Target, a bacterial precorrin-2 dehydrogenase: MPYCPIFLDLKHQNVVVVGGGEVAERKIKNLLIYGCTIYISSPHLTPHLQHLVATKKIHHIPYESLDTYMDDTFMVIAATDDTEVNSKIASRAKKHGLLINTVDQPKDCNFIMPSVVKRGNLQIAISTAGKSPALAKKIRKNLEGSFPSEYDSFVELLGIIRTKLLSLDQPSSKNKIIFQQLVDSNLLEMITHKNWDGVRATLKSILEEHFPIEDTLTQVFKEI

Starting binder, a 63-residue minibinder: GSVEIIYEESSEGVLVIILYTDDNGNKQTLAIMLYRDKDDKLKLWIFYEDKDGNEYEKIFDLD

Structure prediction before any mutation:
């Protein structure tokens, strides 16, 4: 059965991770970039996880407190080296109606962590539903080559201009044409080659007839 | 700039963290842990994070 692909907003959400080894560490580091609050429960932590607890980037909780914390938790990761412990945690999380992932038992999970290509706010998630991790890895590498790091700057540029255009009280059909012109332009290539004069000229050519552009151009070049 | 030092002892070992913030607000972290792993071998973990967020890590076997 395929998984439903969604992007979750974890900002201000509580996440419980049970386990303190290298697998737990890797999952925590991946989750921290999304602004969630992480509670970790394990008798032993890697040095990196102990560093994160000591600097208050994650919070240690006793195992016996898990049910209390689950009442206000969005997501649970069971990442111990004990399959029976992981399965028991999954059963407890399901009783609370929570998102649950275990590192070793797909049947205990109600979501997966896909392979991701990230270029700033551009994200591409790849899943073969566990059928071929090797194919998912190959596709990820191909996409990393097809979407170079300059997509970060290009998406930021597009976002700044979108915010300005939406503020102008214009018909949505007019804005749609302008958005398409920007996407179809050579702006990404110009950013890649640091042709800032070309970027400025292209933006002026597309935007100048619609609004006074100088403040918007200043913001764009400050951000890219 | 400013320096904050965190020192913790536990049954697992000794952790020292040095947090440096320069005059522009850029942060750097040096963390060191002397500990025994699950095989009771003495280890030294050294971790550095530069102002751009790049992480450097090394574990030394001391036994």

The site centers on a helical stretch of the target carrying P47, H48, Q50, H51, A54 and T55. The target's H44 lies in the preceding loop, and its E25 and K29 form a charged patch nearby. The binder faces this surface with five strands, laying L15, I17, A31, M33, Y35, W45 and F47 against the helix. Around the rim, binder E8 rests on target A54, E12 hydrogen bonds to H44 and Q50, E55 pairs with K29, and E57 sits near the like-charged E25.

All structures and binding outcomes here come from computation, not from measurement. Each mutant is built on the current lead and compared with it.

## Mutant 1: S10N

With S10N, in the binder's first strand, predicted binding is stronger. The serine only grazes target Q50, whereas the longer asparagine hydrogen bonds to it, probably because its amide can reach the glutamine's. Elsewhere, binder E57 gains a salt bridge to target K29, while binder E8 and E12 lose their packing on target A54 and H44. This mutant becomes the current lead.

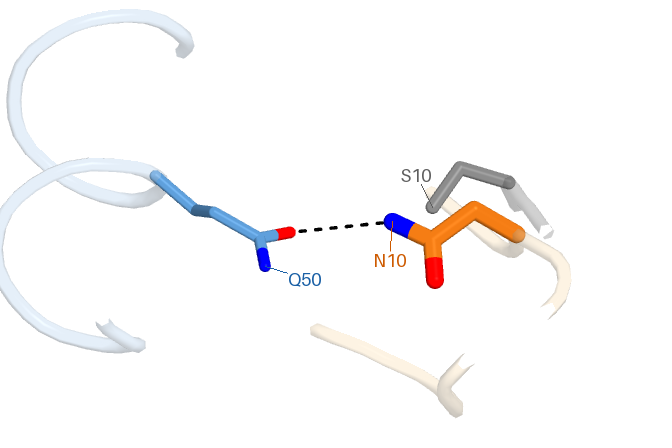
S10N beside target Q50, with the old side chain in gray, the new one in orange and target residues in blue. The close-ups each come from a single predicted structure, whose polar contacts are dashed; only those that persist from model to model count as bonds in the text.

## Mutant 2: W45F and E55L

Together, W45F in strand 4 and E55L in strand 5 are predicted to diminish binding sharply. In the lead, binder W45 lies against target P47, H48 and H51, while binder E55 only brushes target K29 and H48. The mutant cannot be placed reliably on the target. The smaller ring, which lacks tryptophan's NH, is a plausible cause, but its effect cannot be separated from the loss of the charge. Both changes are dropped.

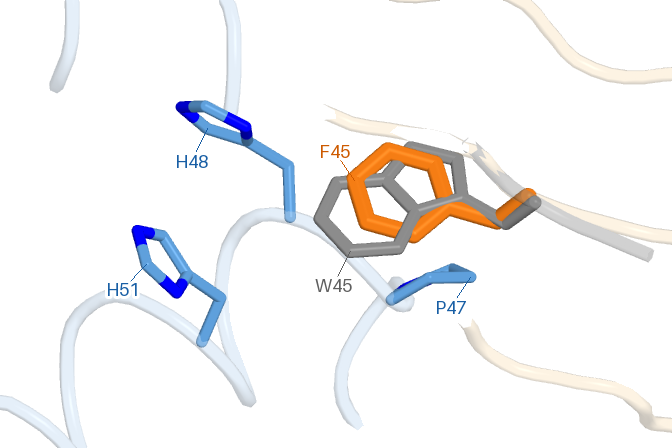
W45F with target P47, H48 and H51.

## Mutant 3: E12R

Predicted binding is weaker with E12R, in the loop after the binder's first strand. The glutamate hydrogen bonds to target H44 and Q50, but the arginine merely rests against H44. Arginine's side chain cannot accept hydrogen bonds, which may make it a poorer partner here. Binder E8 returns to target A54, but binder A31 leaves target H51 and binder E57 loses its salt bridge. The lead keeps E12.

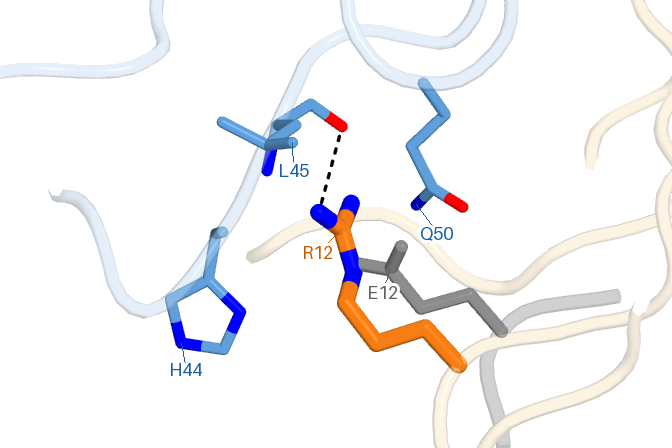
E12R with target H44, L45 and Q50.

## Mutant 4: E57V

E57V, in strand 5, makes predicted binding much weaker. Binder E57 lies near the negative target E25, but also forms a salt bridge with target K29. Valine makes no lasting contact, and binder A31 comes away from target H51. In this lead, the attraction to the lysine seems to be worth more than relief from the repulsion. E57 stays.

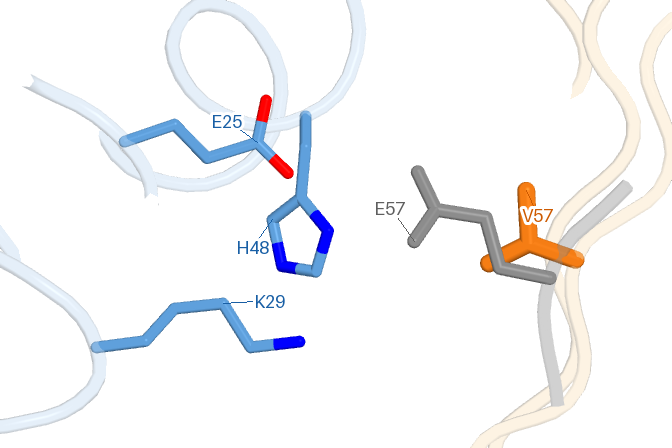
E57V with target E25, K29 and H48.

## Mutant 5: E8V and E12Q

Combining E8V in strand 1 with E12Q in the following loop is predicted to boost binding. Binder position 8 only skims target A54 with either side chain. At position 12, glutamine keeps the hydrogen bond to target Q50, packs on H44 instead of bonding to it, and adds a hydrogen bond to the backbone of target L45. An amide can donate as well as accept, which may suit this loop.

Binder K38 also gains a salt bridge to target D81, although the contacts of binder A31 with target H51 and binder E57 with target K29 are lost. Neither change is tested alone, so the credit belongs to the pair. Both join S10N in the current lead.

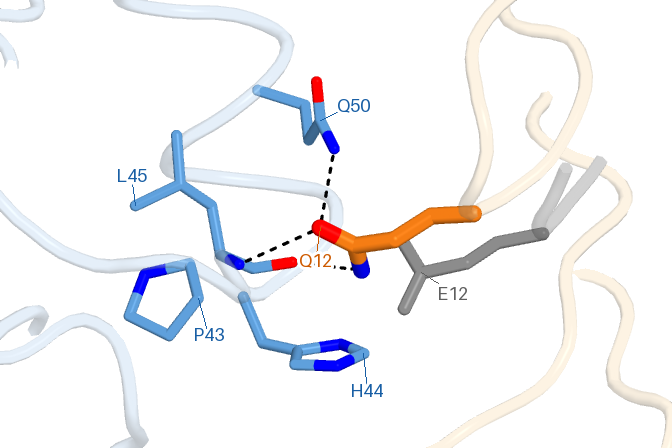
E12Q with target P43, H44, L45 and Q50.

## Mutant 6: W45T

W45T is predicted to diminish binding greatly. The binder's tryptophan spreads across target P47, H48 and H51, and with threonine there is no trustworthy model of the complex. A short polar side chain probably cannot replace the broad, flat face that proline and histidine rings pack against. The lead retains W45.

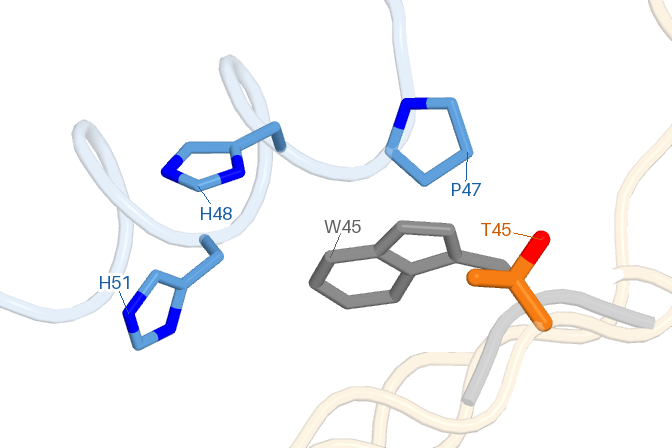
W45T with target P47, H48 and H51, the mutant laid onto the earlier design's pose.

## Mutant 7: F47I

With F47I, also in strand 4, predicted binding is far weaker. Binder F47 packs against target H48 and H51, while isoleucine makes only glancing contact with H48. Both side chains are hydrophobic, so the reach and flat shape of the ring are likely what matter. The change is discarded.

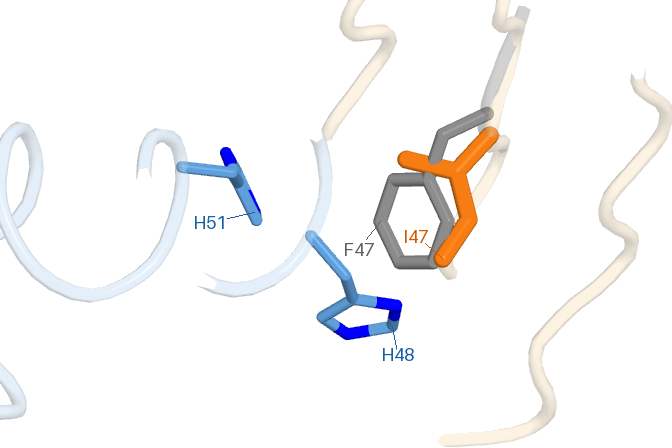
F47I with target H48 and H51.

## Mutant 8: M33K

Predicted binding becomes much weaker when strand 3 carries M33K. Binder M33 sits against target P47 and Q50, and the lysine mutant finds no dependable placement. Lysine is similarly long and flexible, but it would bring a charge into a packed area with no obvious acidic partner. M33 remains.

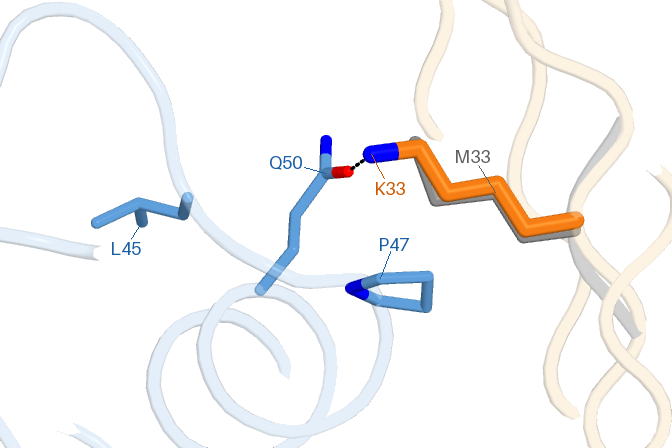
M33K with target L45, P47 and Q50.

## Mutant 9: Q12M and E55N

The pair Q12M and E55N is predicted to diminish binding. Methionine loses the binder glutamine's hydrogen bonds and makes only slight contact with target L45 and Q50. Binder E55 forms a salt bridge with target K29 in this lead, and the neutral asparagine holds no contact. Binder E57 picks up K29, but binder K38 loses target D81. Either change could be responsible, since each removes polar pairing, and neither is kept.

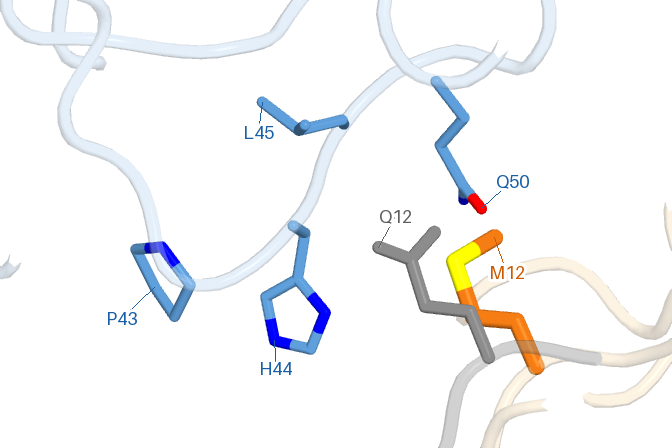
Q12M with target P43, H44, L45 and Q50.

## Mutant 10: N10F

N10F leaves predicted binding far weaker. The phenylalanine packs on target Q50 but cannot hydrogen bond to it as the asparagine does. Binder Q12 also loses its bond to Q50, and binder K38 its salt bridge to target D81. As with serine and asparagine in mutant 1, the comparison suggests that hydrogen bonding counts for more here than size alone. The lead keeps N10.

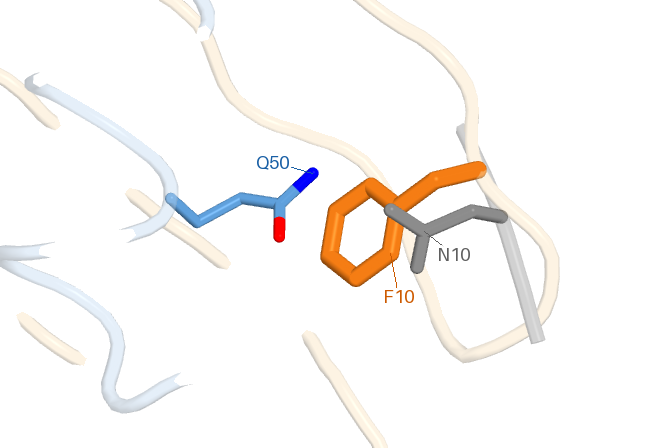
N10F with target Q50.

## Mutant 11: W45Y

For W45Y, predicted binding is weaker. Tyrosine still packs on target P47 and H48 and adds a hydrogen bond to H48, but it no longer covers H51. Binder A31 regains target H51 and binder E57 regains target K29, without making up the difference. The loss is milder than with threonine, suggesting that a single ring does part of the job of tryptophan's larger surface. W45 stays.

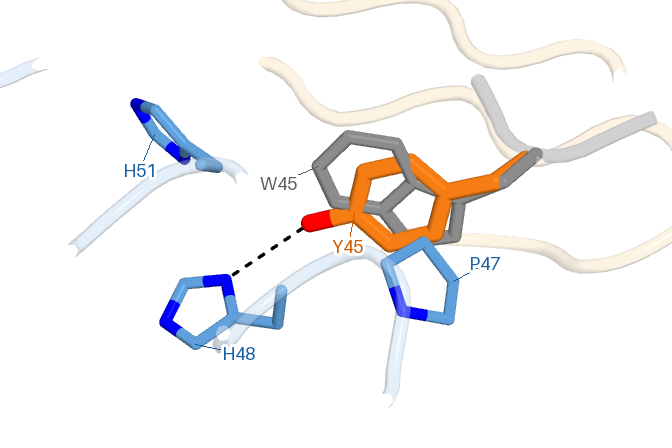
W45Y with target P47, H48 and H51.

## Mutant 12: I17T

I17T, in strand 2, is predicted to boost binding. The isoleucine packs on target H51 and T55. Threonine gives up T55 but stays against H51 and hydrogen bonds to it, offering a hydroxyl while keeping the branched shape that suits a strand. Binder I6 now packs on target T55, and binder L15 and A31 on target H51, so the smaller side chain may let the sheet settle closer. I17T is carried into the current lead.

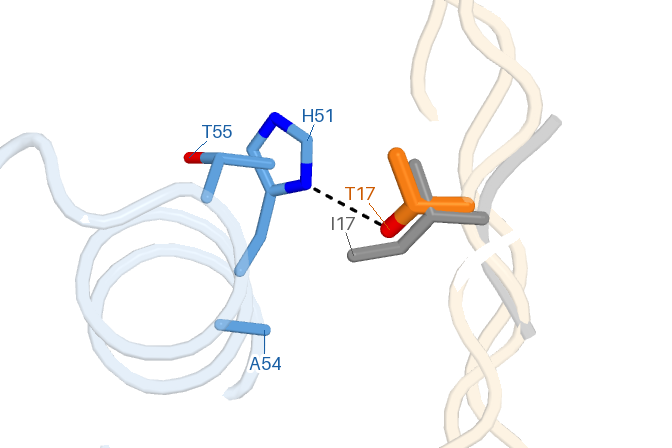
I17T with target H51, A54 and T55.

## Mutant 13: M33Y

Predicted binding is weaker with M33Y. Tyrosine packs on target P47 and Q50 just as methionine does, but its neighbors suffer. Binder N10 and Q12 lose their hydrogen bonds to Q50, and binder L15 leaves target H51. The rigid ring may crowd this area. Taken with the lysine result, this points to a side chain that is both flexible and uncharged, and M33 is retained.

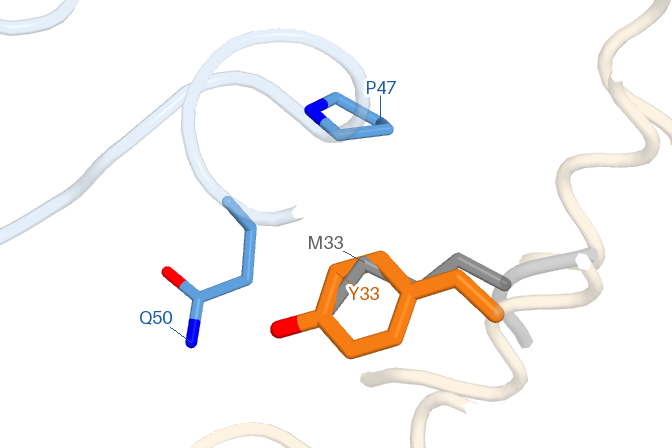
M33Y with target P47 and Q50.

## Mutant 14: Q12R and Y35F

Q12R with Y35F, in strand 3, is predicted to diminish binding markedly. Arginine packs on and hydrogen bonds to target H44, but loses the glutamine's bonds to target L45 and Q50. Binder position 35 packs on target P47 with or without its hydroxyl. Binder E49 gains a salt bridge to target K57, while binder K38 loses target D81. Mutant 3 makes the arginine a likely culprit, though Y35F may contribute. Both changes are set aside.

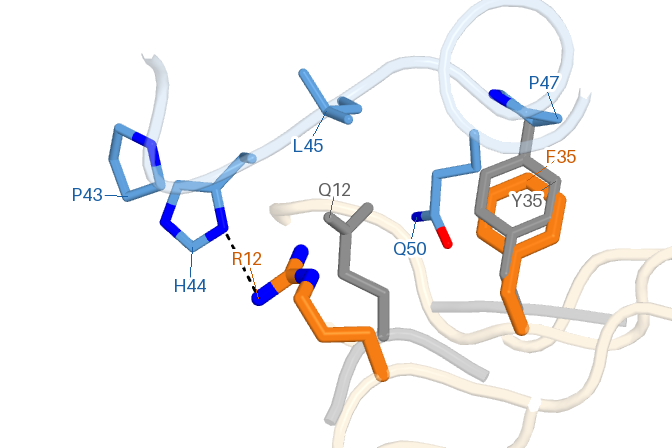
Q12R and Y35F with target P43, H44, L45, P47 and Q50.

## Mutant 15: I6T and A31R

When I6T in strand 1 is combined with A31R in strand 3, predicted binding is much weaker. In the lead, binder I6 rests on target A54 and T55, and binder A31 on target H51. The mutant's position on the target is too uncertain to assign contacts. Arginine may not fit where alanine sits, and threonine offers less nonpolar surface than isoleucine, but their effects cannot be told apart. The lead is unchanged.

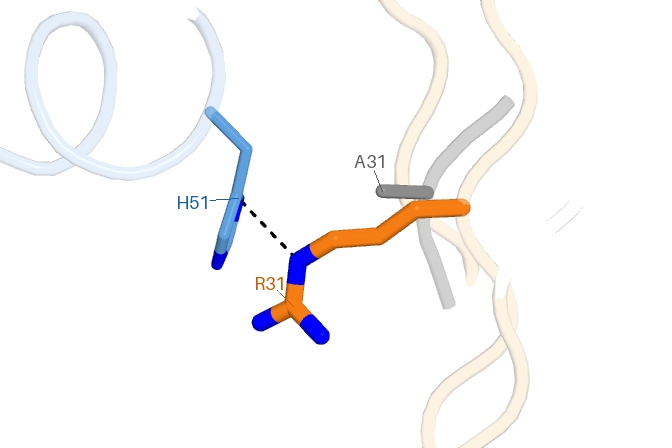
A31R with target H51.

## Mutant 16: V8E and Q12N

V8E and Q12N together give far weaker predicted binding. The restored binder E8 packs on target A54, which valine only skims. Asparagine, one carbon shorter than glutamine, hydrogen bonds to target H44 but misses the L45 backbone and Q50. Binder I6 also loses target T55, while L15 loses its packing and T17 its hydrogen bond on target H51. The shorter amide, the returning charge or both may shift the sheet. The lead keeps V8 and Q12.

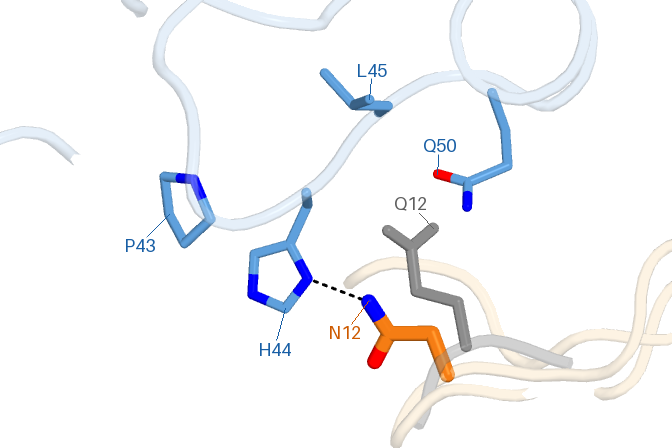
Q12N with target P43, H44, L45 and Q50.

## Mutant 17: L19M

L19M, in strand 2, leaves predicted binding about the same. The leucine has no lasting target contact, while methionine reaches target T55, and binder T17 packs there too. The contacts do not explain why no gain follows. The change is not carried forward.

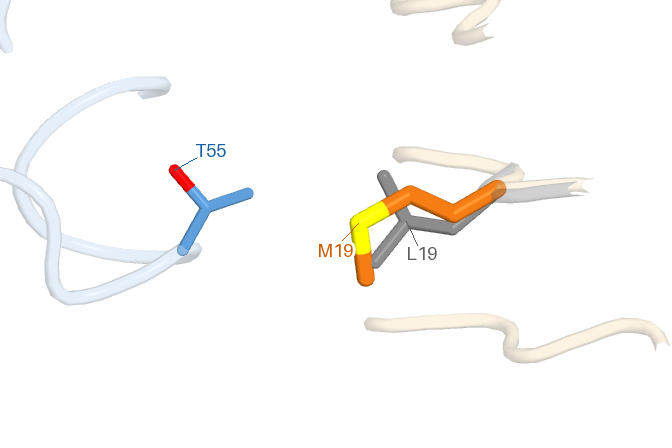
L19M with target T55.

## The resulting design

The best design overall is mutant 12, which carries E8V, S10N, E12Q and I17T. Its predicted binding is much stronger than that of the starting binder, and its interface is modelled with confidence.

Final sequence: GSVEIIYVENSQGVLVTILYTDDNGNKQTLAIMLYRDKDDKLKLWIFYEDKDGNEYEKIFDLD

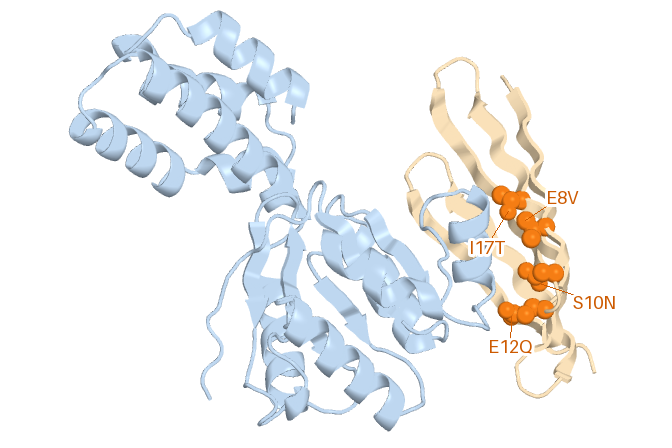
The whole final complex, with the target in pale blue, the binder in pale orange and side chains that differ from the start as orange spheres.

## What this target wants

The predictions favor broad aromatic cover over the target's P47, H48 and H51, supplied by binder W45 and F47. Smaller replacements fare poorly at both positions. Beside them, flexible, uncharged M33 suits target P47 and Q50 better than lysine or tyrosine. Binder I6, L15, A31 and Y35 complete the packing, though none is varied alone.

Around this core, the predictions favor polar side chains of the right length: binder N10 for target Q50, T17 for target H51, and Q12, introduced together with V8, for Q50 and the L45 backbone. Avoid a bulky hydrophobic ring at position 10, arginine at 12, and changes that cost the hydrogen bonds to Q50.

At the rim, binder K38 pairs with target D81 and binder E55 with target K29, although these salt bridges come and go between models. Binder E57 ends up hydrogen bonded to target H48. It still lies near target E25, but the predictions favor keeping that glutamate over replacing it with valine.